Researcher: The target is dermatopontin from Anguilla anguilla: MSKINFVVFLIAGLQVAGIEMWQNDYDQRLYYTCSGRDSISMITSKHDNGRGDRVWDFSCKQSFDSFSECFWSPYVNWFDEEFAFSCPSNYIISGMESYHENKYEDRRWKFKCCRVNNY

The starting nanobody, numbered sequentially, is: QVQLQESGGGLVQAGGSLRLSCTYSGQTSGIWFLGWFRQAPGKERETVATIGVRDGDTQYADAVKGRFTISRDNAKDTVYLEMNSLKPEDTAVYYCASFDYTPGGGTTLNWGQGTQVTVSS

The predicted pose of the binder on its target:
């Protein structure tokens, strides 16, 4: 008996495992936020030379108590501008938003900061 | 440090309007954005609206979209919250805040003392 039927069935039921699951399409808006009390723990990205852009994915891990006070930064860069971003003390990055413009071949970024408990 | 002082809170009937003001002073050159937060009794403080100092970009909580407007008068070092179509659930202490960045010094979130807004049914 072949395992092909189980692999096909599992792939159909677990479409995530066999399919690239990016948070954005090339040249399109990226919007990602961790749920609840989680923070960003992994960033995965792939470039396409023909599109002049990247696709992104993220993982989260639990880093603080649930339902922390959160806010979004403004966009922190203009196109072609170098930037560095940090959340304020007692806040962590738990999401980001970005848009692309073809004429600049670049993205603007803003970040979600959520308060962590001081234990 | 940035000092922030709110004014304009008070009692208003449901459906009414209020305008909150927040004057900021001190070392204001590092401010990235200004915002309004609110805290109802027994609840955590939540973001209401923010405005970017550099680009003027505004953001609103879903609960206030279409009813509240944040704006800034750069000449007066003042940020405003225009609150229209007020509801009893908007009752809270409203805090003005600045999000500051100082290279080498990190980021800081500074708070005003708060102003009470009470919306009666």
């Amino acid at each position: 008996m072949s395992k092909i039927n189980f692999v096909v069935f599992l792939i159909a039921g677990l479409q995530v495992a066999g399919i690239e699951m990016w948070q954005n399409d090339y040249d399109q808006r990226l919007y990602y936020t961790c749920s609840g009390r989680d923070s960003i723990s992994m960033i995965t990205s792939k470039h396409d030379n023909g599109r002049g852009d990247r696709v992104w994915d993220f993982s989260c891990k639990q880093s603080f108590d649930s339902f922390s006070e959160c806010f979004w930064s403004p966009y922190v860069n203009w196109f072609d501008e170098e930037f560095a971003f940090s959340c304020p003390s007692n806040y962590i990055i738990s999401g980001m938003e970005s848009y692309h413009e073809n004429k600049y071949e670049d993205r603007r970024w803003k970040f979600k900061c959520c308060r962590v408990n001081n234990y | 440090q940035v000092q922030l002082q709110e004014s304009g809170g008070g009692l208003v009937q449901a459906g009414g309007s209020l305008r909150l003001s927040c004057t900021y002073s001190g070392q204001t050159s590092g401010i990235w954005f200004l915002g309004w937060f609110r805290q109802a009794p027994g609840k955590e403080r939540e973001t209401v609206a923010t405005i970017g100092v550099r680009d003027g970009d505004t953001q609103y909580a879903d609960a206030v979209k279409g009813r509240f407007t944040i704006s800034r008068d750069n000449a007066k070092d003042t940020v405003y919250l225009e609150m229209n179509s007020l509801k009893p659930e908007d009752t809270a202490v409203y805090y003005c805040a600045s999000f500051d960045y100082t290279p080498g010094g990190g980021t800081t979130l500074n708070w005003g003392q708060g102003t009470q807004v009470t919306v009666s049914s």

Modeller: All structures and binding changes here are computed predictions, not experimental observations.

Researcher: What does T107->H do in the binder's CDR3? The threonine touches target P88 and hydrogen-bonds to the C87 backbone.

Modeller: Predicted binding is essentially unchanged, so the starting design remains the running best. Histidine instead meets target F85 and hydrogen-bonds to S86, probably an even trade.

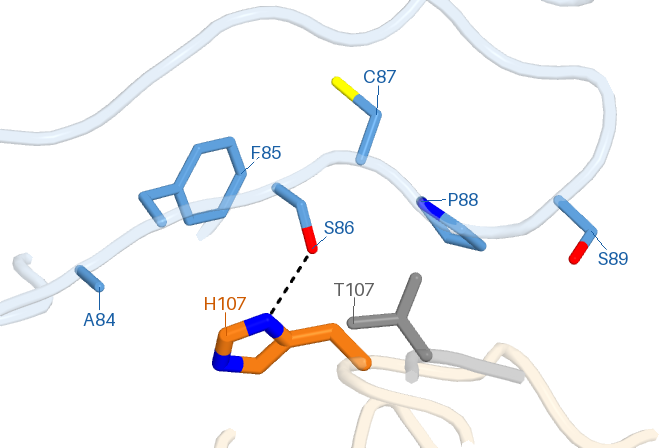
T107->H near target F85 to P88, with the old side chain gray, the new orange and target residues blue. Here and below, any dashes link polar atoms that lie close in one sampled model; some don't hold up in repeat predictions, and the text doesn't count them.

Researcher: What about T107->M with F33->L? In CDR1, F33 lies against target F71, S73 and P74.

Modeller: Predicted affinity stays about level, and neither mutation is kept. Leucine retains only target F71, while methionine finds F85. Binder W32 gains target P74, perhaps helping offset lost salt bridges to E81 and R108.

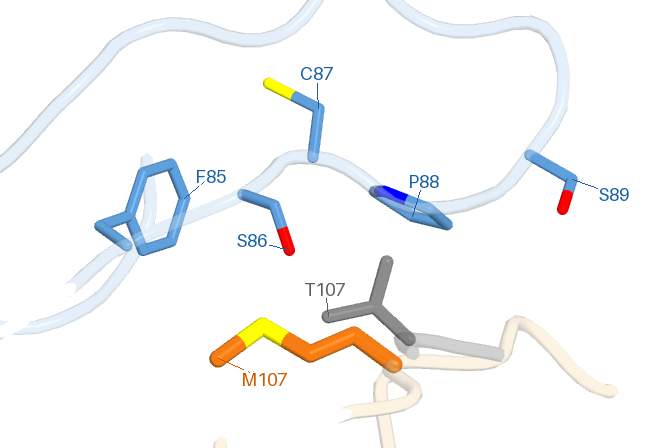
T107->M beside target F85, C87 and P88.

Researcher: And Q59->E with L109->W? In CDR2, Q59 touches target K110 and hydrogen-bonds to the S73 backbone; in CDR3, L109 contacts target F71, P88 and Y91.

Modeller: Predicted binding is improved, making this the running best. In a shifted pose, glutamate forms a salt bridge with target K110, while tryptophan covers F71, C87 and P88 and hydrogen-bonds to the S86 backbone. Charge pairing and the broader ring could both help, but their contributions cannot be separated.

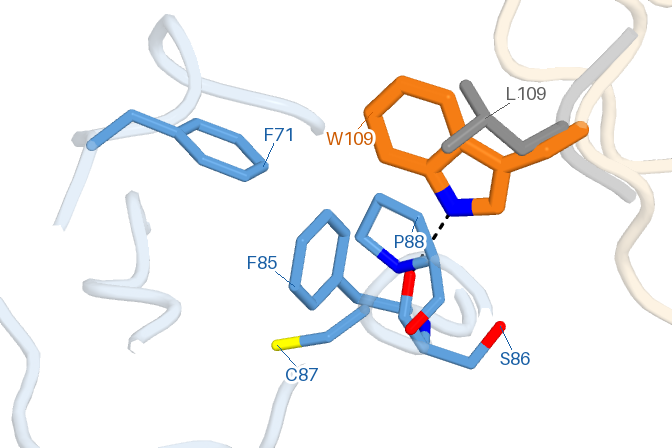
L109->W near target F71, S86 and P88, with the old binder overlaid on the new pose.

Researcher: How does F33->L fare with D57->R? Binder F33 now contacts target S73, P74, V76 and F85, while CDR2's D57 only grazes target P74 and Y75.

Modeller: The modelled interaction gets weaker, so both are dropped. The binder cannot be placed reliably, leaving no contacts to explain why.

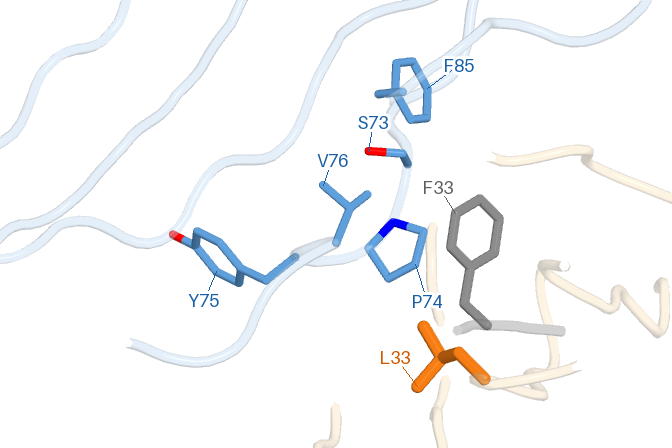
F33->L beside target S73, P74, V76 and F85.

Researcher: What if E59->R reverses the binder charge paired with target K110?

Modeller: That is expected to reduce affinity, and glutamate stays. Arginine finds no lasting partner. The likely cost is losing the salt bridge and bringing a positive charge toward lysine.

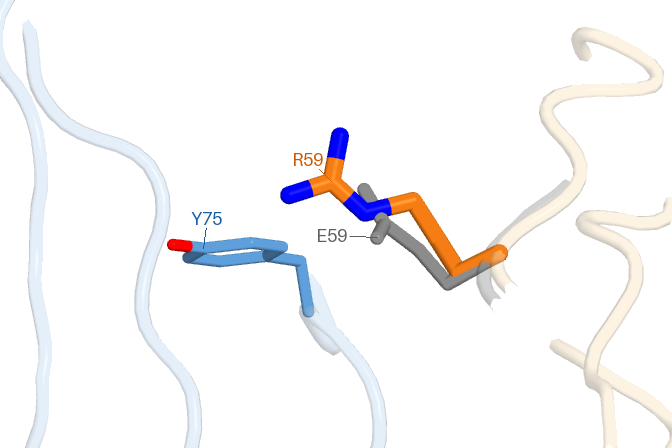
E59->R near target Y75, with the old binder overlaid on the new pose.

Researcher: What about D57->V with F99->V? The aspartate skims target P74 and Y75, and the CDR3 phenylalanine rests on target F85.

Modeller: Predicted affinity is lower, and the running best stands. Binder V57 reaches target W78, but V99 has no stable contact, and binder T107 loses target A84. Valine may be too short to reach target F85, although either mutation could be responsible.

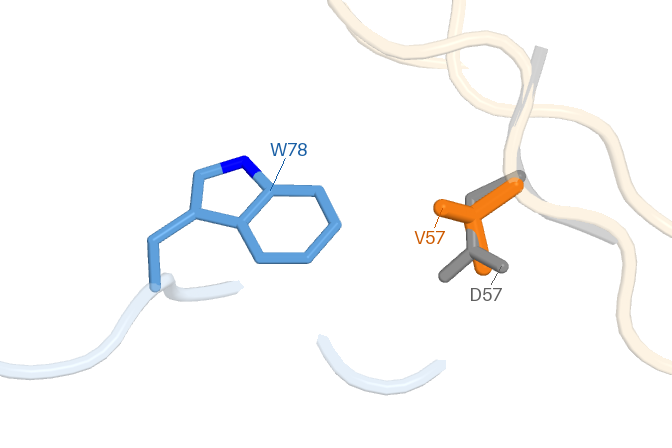
D57->V near target W78, with the old binder superimposed on the new pose.

Researcher: And D55->K with F99->R? In CDR2, D55 forms a salt bridge with target R108, while binder F99 meets target F85.

Modeller: Predicted binding is greatly reduced, so neither carries forward. No dependable pose emerges. Plausibly, lysine repels target R108 and arginine suits the hydrophobic F85 patch poorly.

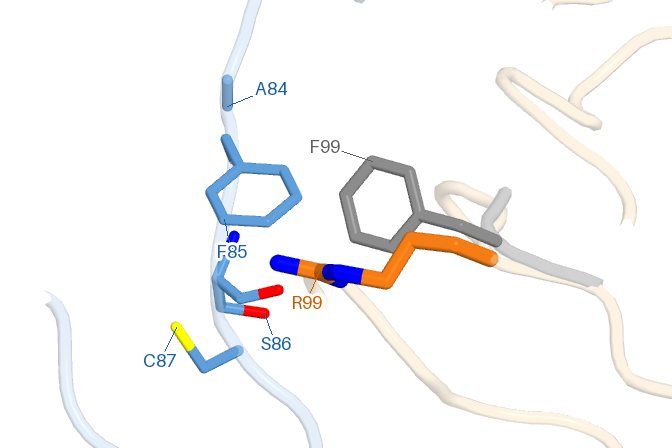
F99->R near target A84 to C87, with the variant overlaid on the earlier pose.

Researcher: What does T50->F do? This CDR2 threonine sits against target P74.

Modeller: It is expected to enhance affinity and joins the running best. Phenylalanine keeps target P74 and adds F71, probably burying more hydrophobic surface. Binder R54 also gains target W78, and binder D57 hydrogen-bonds to the target's Y75 backbone. These gains apparently outweigh binder E46 approaching the similarly charged target E69.

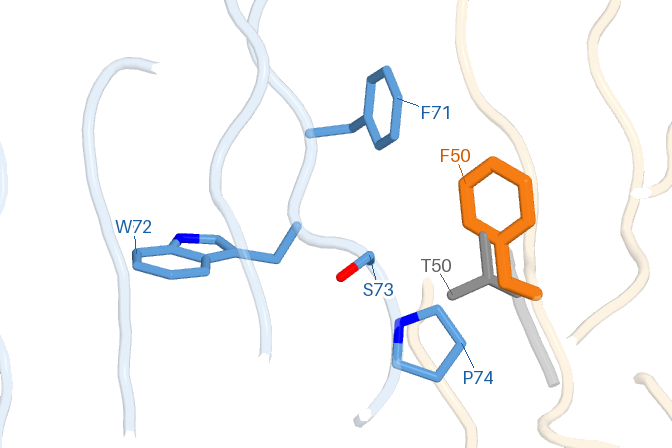
T50->F beside target F71 to P74.

Researcher: How about E59->Q with F99->W? The glutamate touches target W72 and pairs with K110; the phenylalanine contacts target F85.

Modeller: The modelled interaction gets much weaker, and both are discarded. The pose moves, with glutamine meeting target P74 and Y75 and hydrogen-bonding to the latter's backbone. Tryptophan retains target F85, but binder F33 loses it. The missing salt bridge, the extra bulk or both may be to blame.

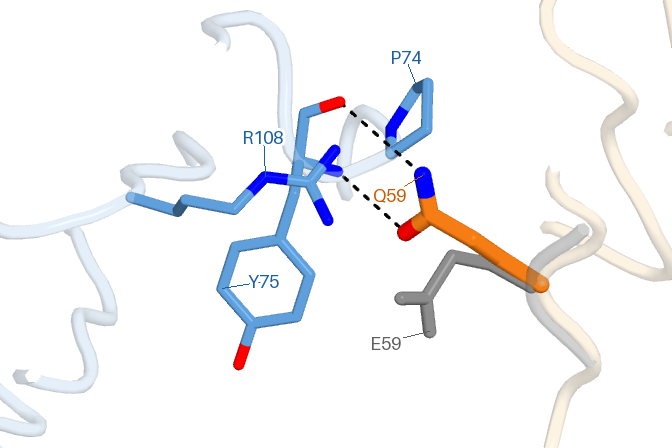
E59->Q near target P74, Y75 and R108, with the old binder overlaid on the new pose.

Researcher: What happens with W32->F in CDR1, where tryptophan lies against target V76 and N77?

Modeller: Predicted binding is about the same, so the running best keeps tryptophan. Phenylalanine holds target V76 and exchanges N77 for F83, suggesting that either ring serves here.

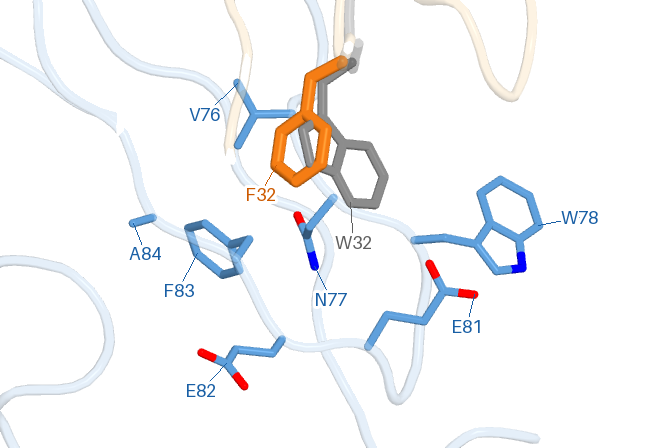
W32->F beside target V76, N77 and F83.

Researcher: And G52->A with Y101->L? The CDR2 glycine brushes target P74; the CDR3 tyrosine lies along target E82, F83 and A84, hydrogen-bonding to E82.

Modeller: Predicted affinity is far lower, and neither is retained. Neither new side chain keeps a consistent contact, and binder F33 loses target S73 and F85. Leucine lacks tyrosine's reach and hydroxyl, which may matter, but alanine could also disturb a loop shape that glycine allows.

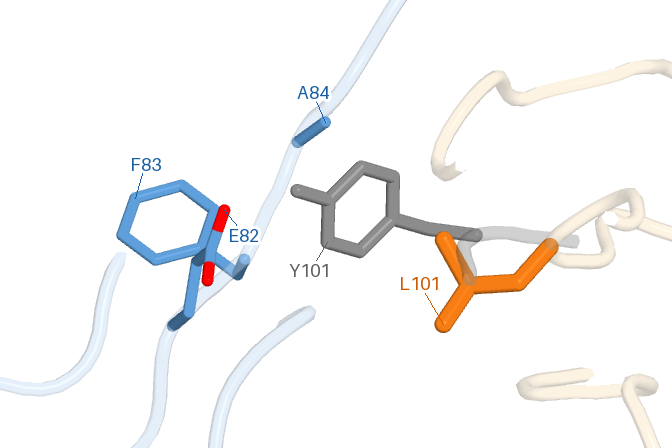
Y101->L beside target E82, F83 and A84.

Researcher: What about F50->L with F99->I? Binder F50 covers target F71 and P74, and binder F99 meets target F85.

Modeller: Predicted binding is reduced, so both rings stay. Leucine still touches target F71 and P74, whereas isoleucine and binder T107 both lose target F85. That hints at a need for a ring at binder position 99, though leucine may also fit less snugly.

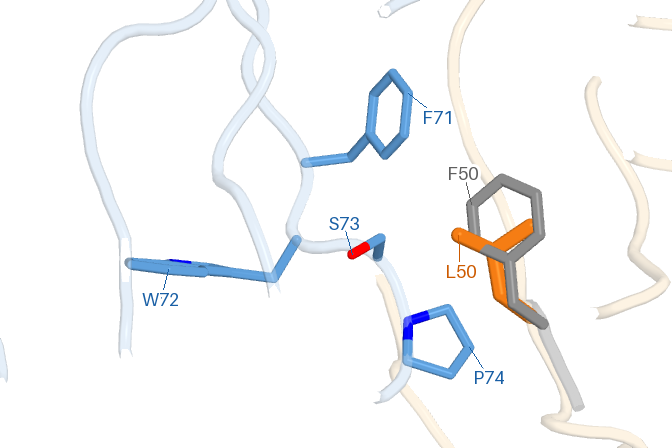
F50->L beside target F71 and P74.

Researcher: How does W32->F fare with D57->I? The tryptophan contacts target V76 and N77; the aspartate touches target P74 and hydrogen-bonds to the Y75 backbone.

Modeller: The modelled interaction gets stronger, and both enter the running best. Phenylalanine spans target Y75, V76 and N77, while isoleucine has no persistent contact. Binder Y101 gains a hydrogen bond to the target's V76 backbone, though binder F33 loses contacts. Since W32->F alone made little difference, D57->I seems to contribute, by itself or in combination, perhaps by letting the loops settle differently.

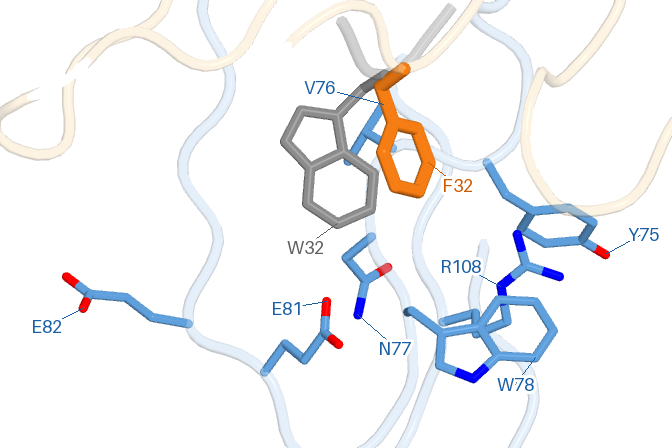
W32->F beside target Y75, V76 and N77.

Researcher: And F33->W with F50->V? Both binder rings touch target P74, and the one at 50 also meets target F71.

Modeller: The pair is expected to reduce affinity sharply and is set aside. Both new residues contact only target P74, and binder Y101 loses its hydrogen bonds to the target backbone. Valine's failure to reach target F71 is a likely cost, though tryptophan's bulk may contribute.

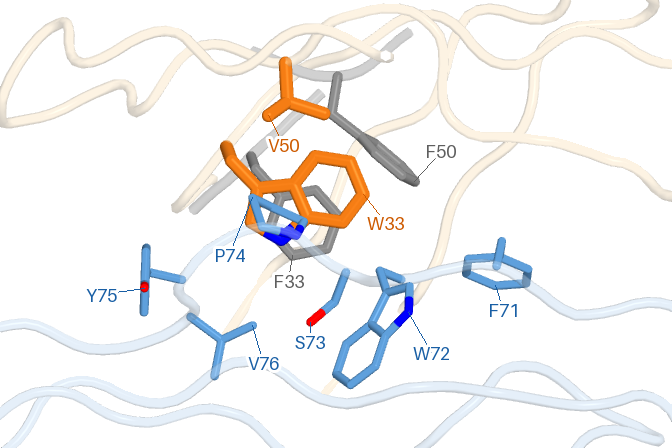
F33->W and F50->V near target F71 to V76.

Researcher: What about F50->M with W109->F? Binder F50 spans target F71 and P74; the tryptophan touches target F71, F85, C87 and P88 and hydrogen-bonds to the S86 backbone.

Modeller: Predicted affinity is much lower, leaving the running best in place. Methionine keeps only target P74. The new phenylalanine touches target F71, S73, P74, F85 and P88, but lacks the ring NH to bond with S86. Losing that bond or the ring at binder position 50 could explain the drop.

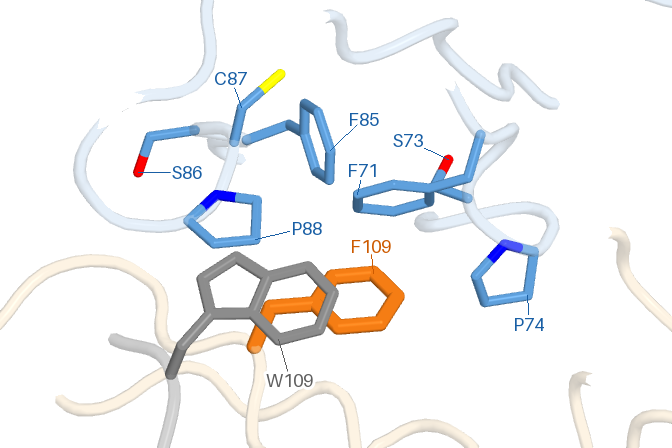
W109->F among target F71, F85, S86 and P88.

Researcher: And F32->A with F50->Y? Binder F32 lies along target Y75 to N77, and binder F50 against target F71 and P74.

Modeller: Predicted binding is reduced, so neither is adopted. Alanine makes no sustained contact. Tyrosine touches target S73 and P74 and hydrogen-bonds to the W72 backbone, but leaves F71. The new bond apparently cannot repay the packing lost across the two positions.

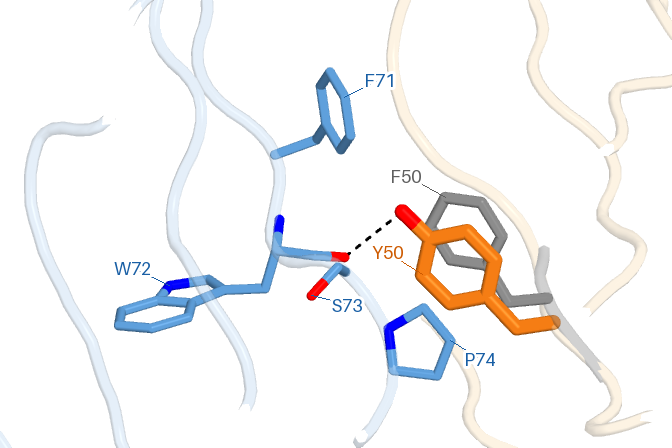
F50->Y beside target F71, W72, S73 and P74.

Researcher: Which design is best overall?

Modeller: The one carrying W32->F, T50->F, D57->I, Q59->E and L109->W. Its predicted binding is greatly improved over the start, with moderate confidence in the modelled interface.

Its sequence is: QVQLQESGGGLVQAGGSLRLSCTYSGQTSGIFFLGWFRQAPGKERETVAFIGVRDGITEYADAVKGRFTISRDNAKDTVYLEMNSLKPEDTAVYYCASFDYTPGGGTTWNWGQGTQVTVSS

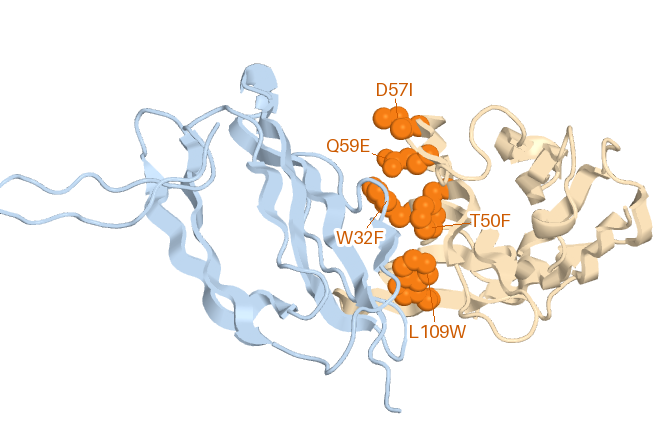
The final complex, with the target pale blue, the binder pale orange and the mutated side chains as orange spheres.

Researcher: What does this target want from a binder?

Modeller: The predictions favor aromatic side chains over the target's F71, P74, F85 and P88. Binder F50, spanning target F71 and P74, has the clearest support. Paired mutations also point to binder F99 on target F85, binder W109 combining packing with a bond to the target's S86 backbone, and binder Y101 along target F83 and A84. Binder position 32 accepts either phenylalanine or tryptophan near target V76.

Around those rings, the predictions favor complementary charges, most clearly binder E59 with target K110. The best design also pairs binder D55 with target R108 and binder R54 with target E81, and has isoleucine at 57, whose role the contacts leave unexplained.

They argue against positive charge at binder position 59 and, less directly, against positive charge at 55, replacing F50 or F99, or shrinking Y101 or W109.